# Fitting a minibinder to an archease domain

A protein surface that mixes charge with grease poses an awkward chemical problem. A binder must cover the nonpolar patches while offering partners to the polar groups it pulls out of water. The site here, on an archease domain-containing protein from Chlorobiaceae, spread such a mixture across helix, strand and loop.

Target sequence: MGCVYCLCKGLSNDPLRRFLNMPHRQLDHTADLCFEVTAGSYPELLGEALCAMTEWIGPEWKNSAVERPFRIEAPDRVALLVDLLNEALALSQIYREAYGALSIRSSGEEFIEGAFLGRAISGARNEIKAVTWHGAKVEQRADGSWLAILLMDI

Starting minibinder, 68 residues long: GPEYDELSREVKEAAKQNISATEHFWLFTQARYFKVKYANGSEEDRQLIDNMLIILEEIRRRMYKQKQ

Here is the predicted structure of the unmutated complex.
Amino acid sequence: MGCVYCLCKGLSNDPLRRFLNMPHRQLDHTADLCFEVTAGSYPELLGEALCAMTEWIGPEWKNSAVERPFRIEAPDRVALLVDLLNEALALSQIYREAYGALSIRSSGEEFIEGAFLGRAISGARNEIKAVTWHGAKVEQRADGSWLAILLMDI
Amino acid sequence: GPEYDELSREVKEAAKQNISATEHFWLFTQARYFKVKYANGSEEDRQLIDNMLIILEEIRRRMYKQKQ
């Protein structure tokens, strides 16, 4: 069983933390949502991003716990993160589930394999249509911490 | 409106580049959904769904190459 990476430490219930990449305006008609996510390692960054997305979605949890396996191959860390989150969105739709934790069995710079940990759901408060590639950013800061900027199509 | 257009130059470019990627994502997800929900369909129908998934997977790979 791989390492479990889950739950944004200290994350507020306000996923609209003004990280939108928009010039000085708040618009009623914007279709995008922007998350800024930080963590001490790349695997933790993946888990924090999943948590931020799931908290925005606001699932109506049922009691049935689930473990949903995945394997993602992508050309770099940005694509890996985007594809991982899109896989969570797809599996949520297919199986009517939501995920609050990430178990990683193995990973590299171009792949990640593990399972999403979560529960069945009866509904959700918000919808995310997709995590977009354009504008997505992953970087390691000078202090060794990791940062992601993610744009969601809502 | 004009405020939406002005604010949105950077956002519009991102959205335009992601609209086809978003639509591909929805199509691929629907095909996977059908594979699960209609697993007990005819062998011919299951084969058709599998063929659609193969095509969508190839399109997805090409989309990654174009963005790099």
């Amino acid at each position: 069983m791989g390492c479990v990476y889950c739950l944004c430490k200290g994350l507020s219930n306000d996923p609209l933390r003004r990280f939108l990449n928009m010039p000085h305006r708040q618009l009623d008609h914007t279709a995008d949502l922007c998350f800024e996510v930080t963590a001490g390692s790349y695997p933790e960054l993946l888990g924090e991003a999943l948590c931020a997305m799931t908290e925005w979605i606001g699932p109506e949890w049922k009691n049935s716990a689930v473990e949903r396996p995945f394997r993602i191959e992508a050309p770099d860390r940005v694509a890996l993160l985007v594809d991982l989150l899109n896989e969570a969105l797809a599996l949520s739709q297919i199986y009517r589930e939501a995920y609050g934790a990430l178990s990683i069995r193995s990973s590299g710079e171009e792949f990640i394999e593990g399972a999403f940990l979560g529960r069945a759901i009866s509904g959700a408060r918000n919808e995310i249509k997709a995590v977009t590639w354009h504008g997505a950013k992953v970087e390691q800061r000078a202090d060794g911490s990791w940062l992601a900027i993610l744009l969601m199509d809502i | 409106g004009p405020e939406y257009d002005e604010l949105s130059r950077e956002v519009k470019e991102a959205a335009k580049q992601n609209i086809s990627a978003t639509e591909h994502f929805w199509l691929f997800t629907q095909a996977r959904y059908f594979k699960v929900k209609y697993a007990n369909g005819s062998e011919e129908d299951r084969q058709l769904i599998d063929n659609m998934l193969i095509i969508l997977e190839e399109i997805r790979r090409r989309m990654y190459k174009q963005k790099q």

Each candidate was made from the best design so far, called the working design, and compared with it. All structures and binding effects described here were computed, and none was measured.

## 1. Positions 18 and 32

The first candidate changed loop asparagine 18 to aspartate and, in helix 2, arginine 32 to methionine. The starting binder had no reliable placement on the target, so neither had assignable contacts. Predicted affinity was lower, and the start remained the working design. The candidate could not be placed either, leaving the decline unexplained.

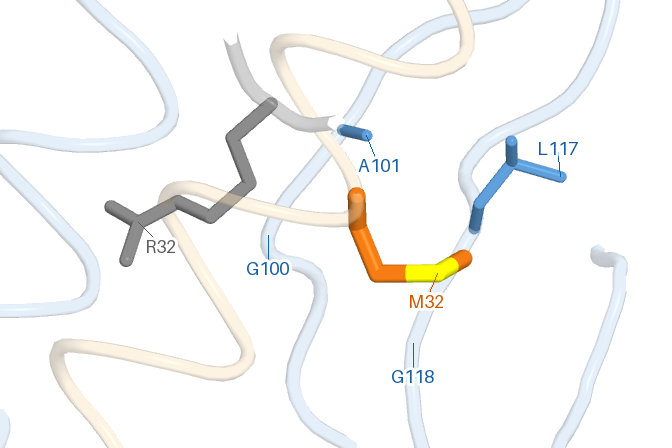
Arginine 32 to methionine is overlaid near target Gly100, Ala101 and Leu117, with the old side chain gray, the new one orange and target residues blue. Only one of the repeated predictions is pictured each time, with dashes for its possible hydrogen bonds; a bond that most other predictions lack is treated as absent in the text.

## 2. Positions 21 and 60

Next came alanine 21 to glutamine in helix 2 and arginine 60 to lysine in helix 3, again with no established contacts. Predicted affinity was far higher, and this became the working design.

The binder now had a well-defined position. Gln21 hydrogen-bonded to the backbone of target Val131 and Trp133 and rested against Thr132 and Trp133, while Lys60 formed a salt bridge with target Asp83. Glutamine offers reach and an amide that alanine lacks, a plausible advantage, though neither substitution was tested alone.

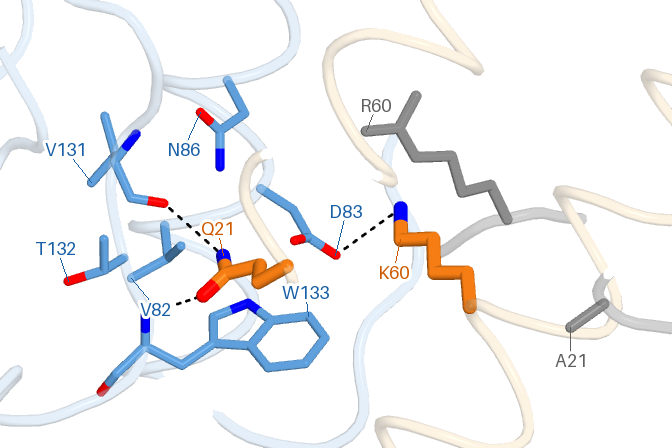
Alanine 21 to glutamine and arginine 60 to lysine are overlaid near target Asp83, Val131 and Trp133.

## 3. Positions 30 and 68

This candidate changed glutamine 30 to isoleucine and glutamine 68 to lysine. Gln30, in helix 2, lay against target Phe19, while the terminal Gln68 had no regular partner. Predicted affinity came out far lower. The binder's placement became uncertain, so no contacts could show which substitution was responsible.

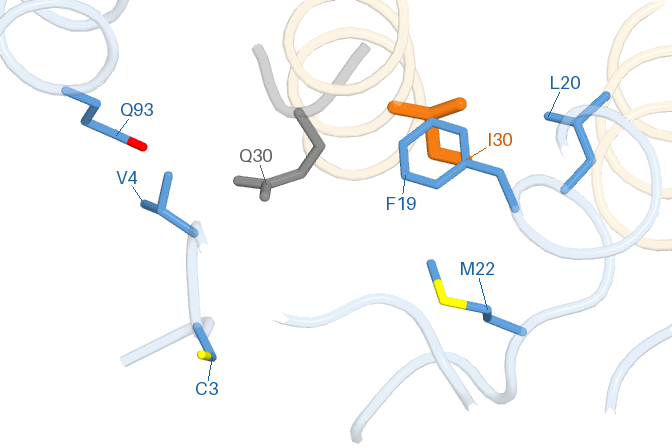
An overlay shows glutamine 30 to isoleucine with target Phe19, Leu20 and Met22.

## 4. Positions 27 and 60

Leucine 27 to phenylalanine altered a helix 2 residue touching target His24, and lysine 60 to isoleucine altered the partner of target Asp83. The result was a much lower predicted affinity, with no dependable binding mode. Isoleucine cannot form a salt bridge, and phenylalanine may have fitted poorly beside His24. Either could have contributed.

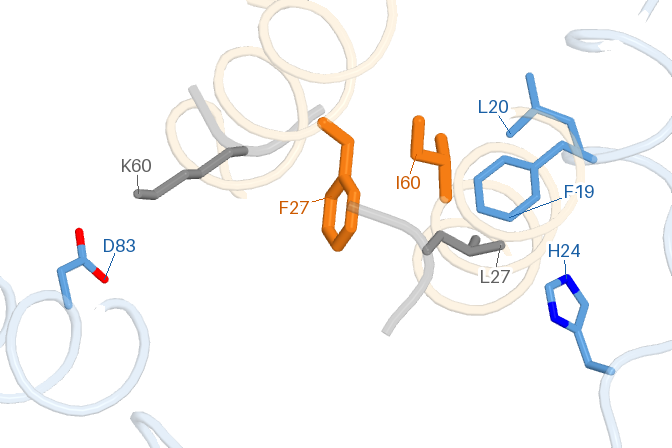
Leucine 27 to phenylalanine and lysine 60 to isoleucine are overlaid near target His24 and Asp83.

## 5. Positions 25 and 52

Phenylalanine 25 to tryptophan was paired with methionine 52 to phenylalanine. From helix 2, Phe25 nestled among target Asn86, Leu89, Ala90, Lys129 and Ala130; Met52, in helix 3, made no consistent contact. Predicted affinity fell sharply.

The binder shifted, and Trp25 hydrogen-bonded to the backbone of Asn86 but lost Leu89 and Lys129. The larger ring may have fitted less well, although Phe52 could have affected the binder's fold without engaging the target.

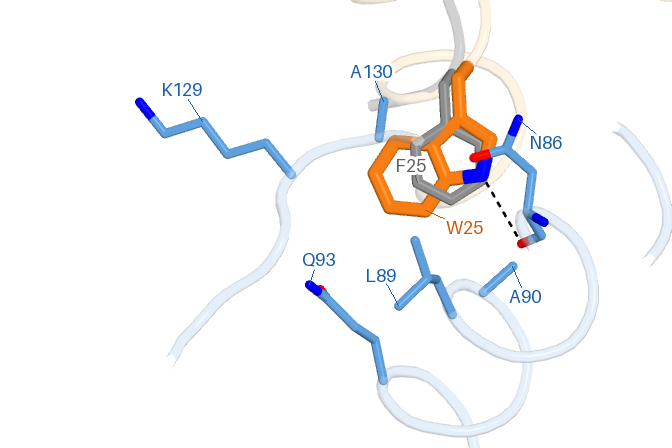
Phenylalanine 25 to tryptophan is shown among target Asn86, Leu89, Ala90 and Ala130.

## 6. Positions 34 and 63

The substitutions were phenylalanine 34 to tryptophan in helix 2 and methionine 63 to isoleucine in helix 3. Phe34 had no lasting target contact, whereas Met63 leaned on target Trp133. Predicted affinity was far lower.

Ile63 still reached Trp133 and Trp34 grazed target Phe19, but the binder moved. Gln21 traded its backbone hydrogen bonds for one to target His134, which may have been a poor exchange.

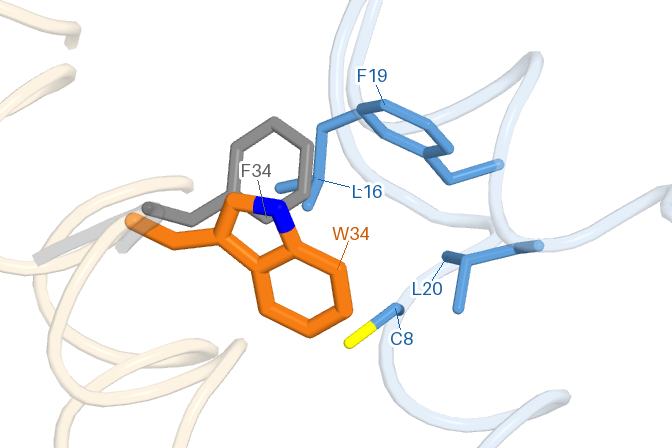
An overlay shows phenylalanine 34 to tryptophan with target Leu16, Phe19 and Leu20.

## 7. Position 21

Glutamine 21 to asparagine shortened the side chain that bonded to the backbone of target Val131 and Trp133. This lowered predicted affinity. Asn21 only brushed target His134, and as the binder shifted, its Thr22 lost a hydrogen bond to target Asp153. Both side chains carry an amide, so the likely difference was reach.

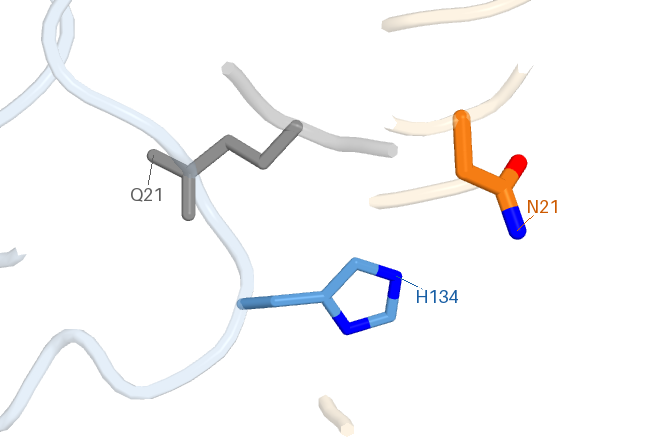
Glutamine 21 to asparagine is overlaid beside target His134.

## 8. Positions 37 and 60

Lysine 37 to arginine accompanied lysine 60 to phenylalanine. Lys37, in helix 2, lacked a regular target partner, while Lys60 paired with target Asp83. Predicted affinity dropped steeply, and the binder could no longer be placed reliably. Removing the positive charge facing Asp83 was a likely cause, though it was not isolated.

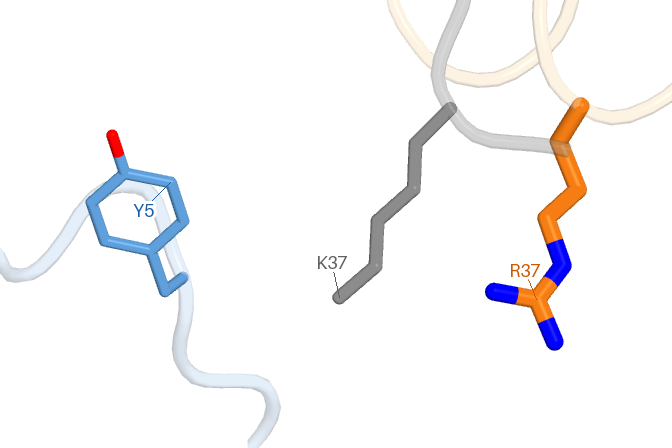
An overlay shows lysine 37 to arginine near target Tyr5.

## 9. Position 27

Leucine 27 to asparagine put a polar group where leucine had rested on target His24. Predicted affinity was much lower, and no clear binding mode remained. Together with candidate 4, this suggested that leucine's shape and nonpolar character both mattered, perhaps also for helix 2 itself, since asparagine forms helices poorly.

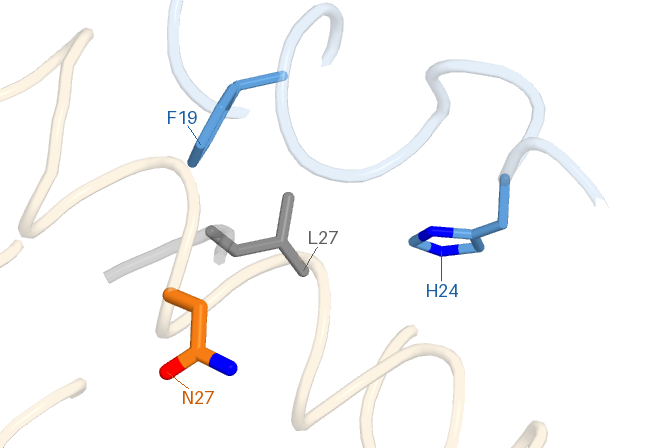
Leucine 27 to asparagine is overlaid near target Phe19 and His24.

## 10. Position 34

Phenylalanine 34 to leucine changed a helix 2 residue with no persistent target contact. Predicted affinity was higher, and Leu34 joined the working design. Leucine had no regular partner either, so direct contacts did not explain the gain. The binder did shift, and the smaller side chain may have let it settle better.

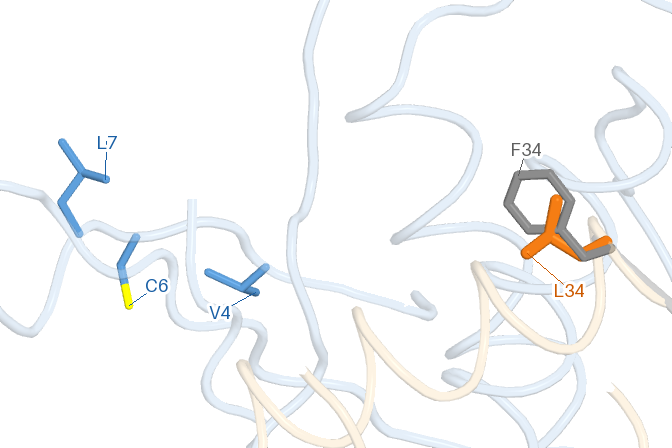
Phenylalanine 34 to leucine is shown with target Val4, Cys6 and Leu7.

## 11. Position 32

Arginine 32 to aspartate reversed the charge of a residue that formed a salt bridge with target Glu87 and lay against Ile94. Far lower predicted affinity followed, along with an uncertain placement. A short, acidic side chain would probably repel Glu87 and fall short of Ile94.

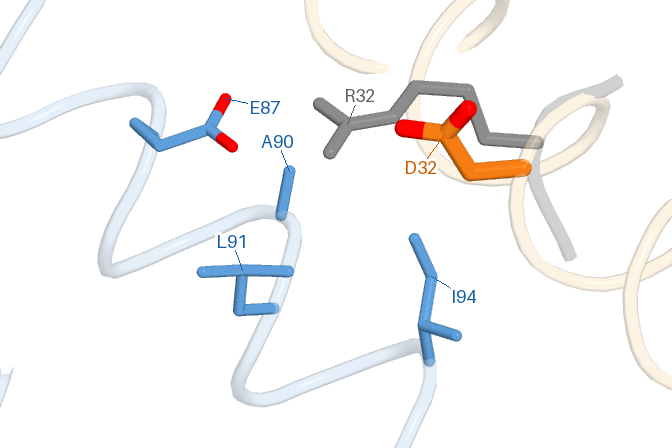
An overlay shows arginine 32 to aspartate with target Glu87, Leu91 and Ile94.

## 12. Position 22

Threonine 22 to lysine replaced a helix 2 residue that touched target Ala130 and hydrogen-bonded to Asp153. Predicted affinity went down. Lys22 formed a salt bridge with Asp153 but lost Ala130. A flexible charge pair was apparently worth less here than threonine's compact fit.

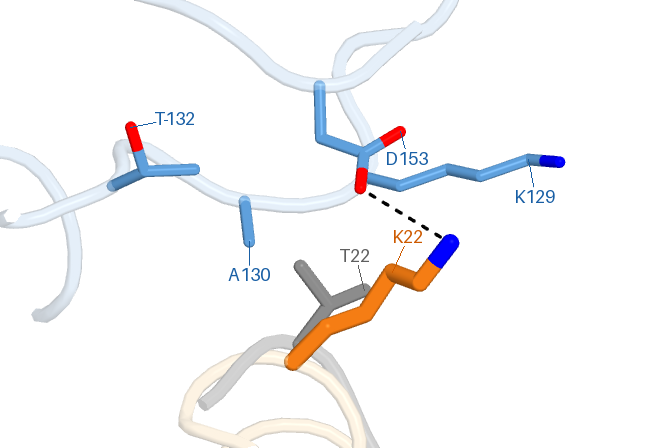
Threonine 22 to lysine is shown beside target Ala130, Thr132 and Asp153.

## 13. Positions 25 and 67

This candidate combined phenylalanine 25 to tryptophan with lysine 67 to tyrosine. Phe25 sat between the target's helix and strand, while Lys67, in helix 3, paired with target Asp76 and touched Trp133. Predicted affinity was about the same, and the working design was retained.

Trp25 kept only Asn86, and Tyr67 only Trp133. New contacts may have compensated: binder Tyr64 hydrogen-bonded to the backbone of target Glu73, and binder Gln68 reached target Pro75.

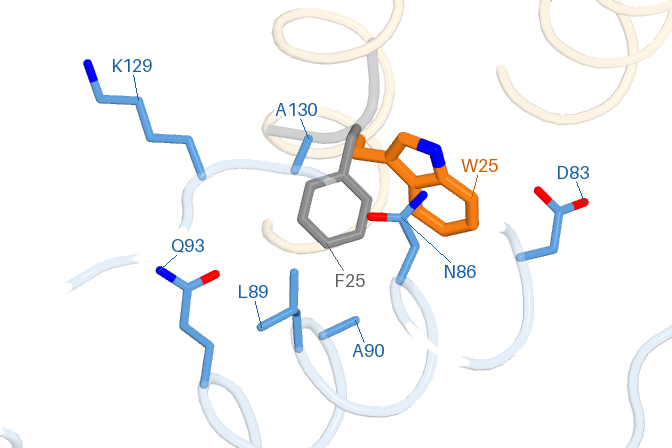
Phenylalanine 25 to tryptophan is shown with target Asp83, Asn86, Leu89 and Lys129.

## 14. Positions 25 and 29

Here phenylalanine 25 to tryptophan came with threonine 29 to arginine. Phe25 occupied its niche by target Leu89, and Thr29, a helical turn away, touched target Ala90 and Gln93. Predicted affinity was far lower.

Trp25 now reached target Asp83 and Trp133, and Arg29 bonded to the backbone of target Lys129. However, the binder shifted, and Gln21 lost its bond to target Val131. Enlarging both neighbors may have crowded the interface.

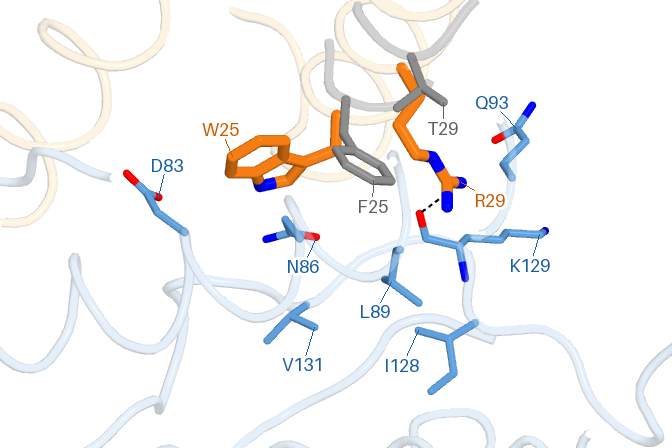
Phenylalanine 25 to tryptophan and threonine 29 to arginine are shown with target Asn86, Leu89 and Lys129.

## 15. Positions 36 and 60

Valine 36 to leucine was tried with lysine 60 to glutamine. Val36, in helix 2, contacted target Ile94 and Tyr95, and Lys60 paired with target Asp83. The candidate had lower predicted affinity. In the shifted complex, Leu36 kept only Tyr95 and the neutral Gln60 had no stable partner. Either loss could have accounted for the decline.

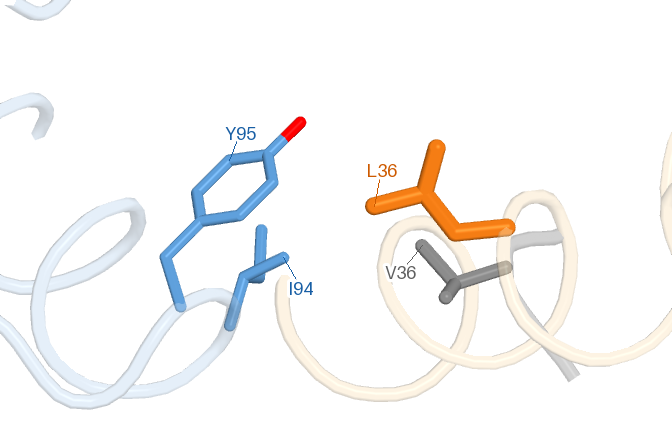
Valine 36 to leucine is overlaid beside target Ile94 and Tyr95.

## 16. Positions 28 and 67

The substitutions were phenylalanine 28 to arginine and lysine 67 to arginine. Phe28, in helix 2, had no consistent target contact, while Lys67 engaged target Asp76 and Trp133. Predicted affinity rose, and both entered the working design.

Arg28 added a salt bridge to target Glu87 and Arg67 preserved lysine's contacts, although Gln21 lost its bond to target Val131. The new charge pair was a plausible source of the gain, but the two effects were not separated.

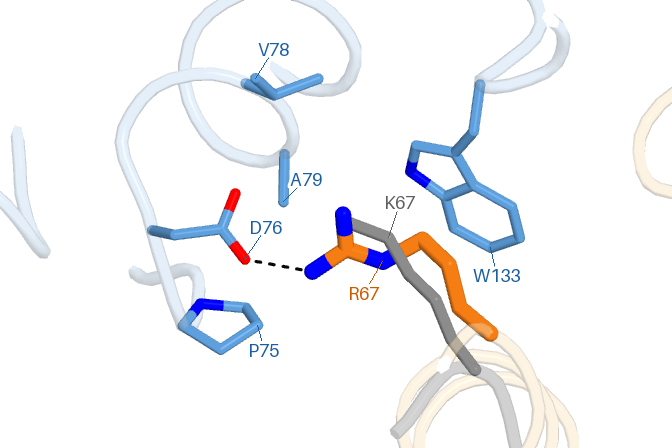
Lysine 67 to arginine is shown with target Pro75, Asp76 and Trp133.

## 17. Positions 33 and 60

Tyrosine 33 to arginine was combined with lysine 60 to arginine. Tyr33, in helix 2, lay on target Ile94, and Lys60 faced target Asp83. Predicted affinity was essentially unchanged, so neither was carried forward.

Arg60 kept the salt bridge and bonded to the backbone of target Glu73, while Arg33 bonded to that of target Gln93. Lost packing by binder residues 29 and 33 may have offset these additions.

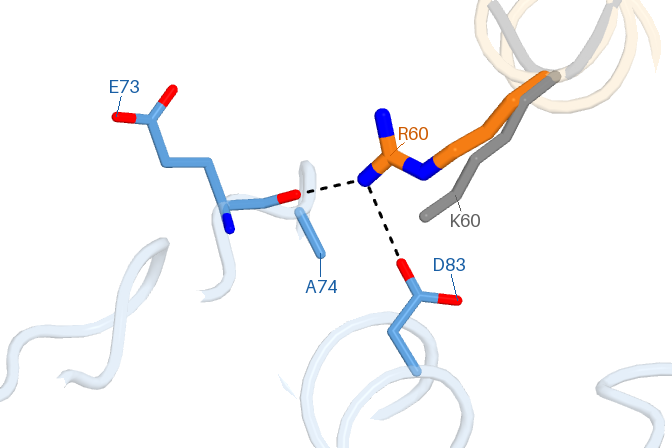
Lysine 60 to arginine is shown with target Glu73, Ala74 and Asp83.

## The best design and what the target favors

Candidate 16 was the best overall, with far higher predicted affinity than the start and a confidently modelled interface. It carried alanine 21 to glutamine, phenylalanine 28 to arginine, phenylalanine 34 to leucine, arginine 60 to lysine and lysine 67 to arginine.

Final sequence: GPEYDELSREVKEAAKQNISQTEHFWLRTQARYLKVKYANGSEEDRQLIDNMLIILEEIKRRMYKQRQ

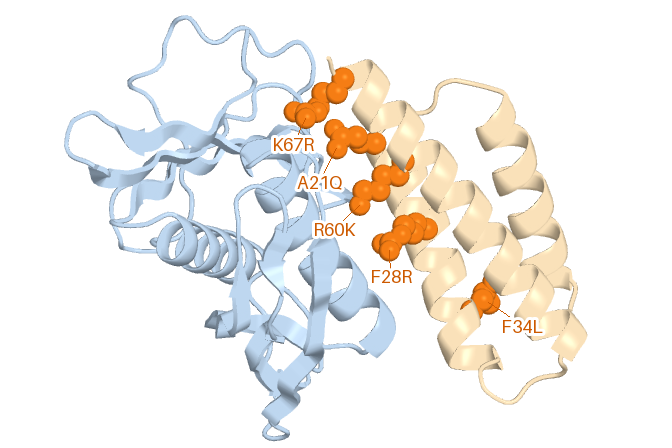
The final complex is shown with the target pale blue, the binder pale orange and side chains that differ from the start as orange spheres.

The predictions favored positive charges opposite the acids on the target's helix and nearby loop: binder Arg28 and Arg32 facing Glu87, lysine or perhaps arginine at 60 facing Asp83, and Arg67 facing Asp76. Elsewhere they favored neutral hydrogen bonders of suitable length, with Gln21 reaching the backbone of target Trp133 and compact Thr22 meeting target Asp153.

Close packing completed the modelled interface. Binder Phe25 lay between the target's helix and strand, while binder Thr29, Tyr33 and Val36 followed that helix from Ala90 to Tyr95. Binder Met63 and Tyr64 gathered around target Trp133, with Tyr64 also hydrogen-bonding to Asp83. Leucine was preferred at binder positions 27 and 34, though neither was among the final contacts.

The predictions argued against an acid at binder position 32, a shorter amide at 21, lysine at 22 and asparagine at 27. Less firmly, because the evidence came from paired substitutions, they also disfavored removing the charge at 60 or enlarging 25 and 29 together.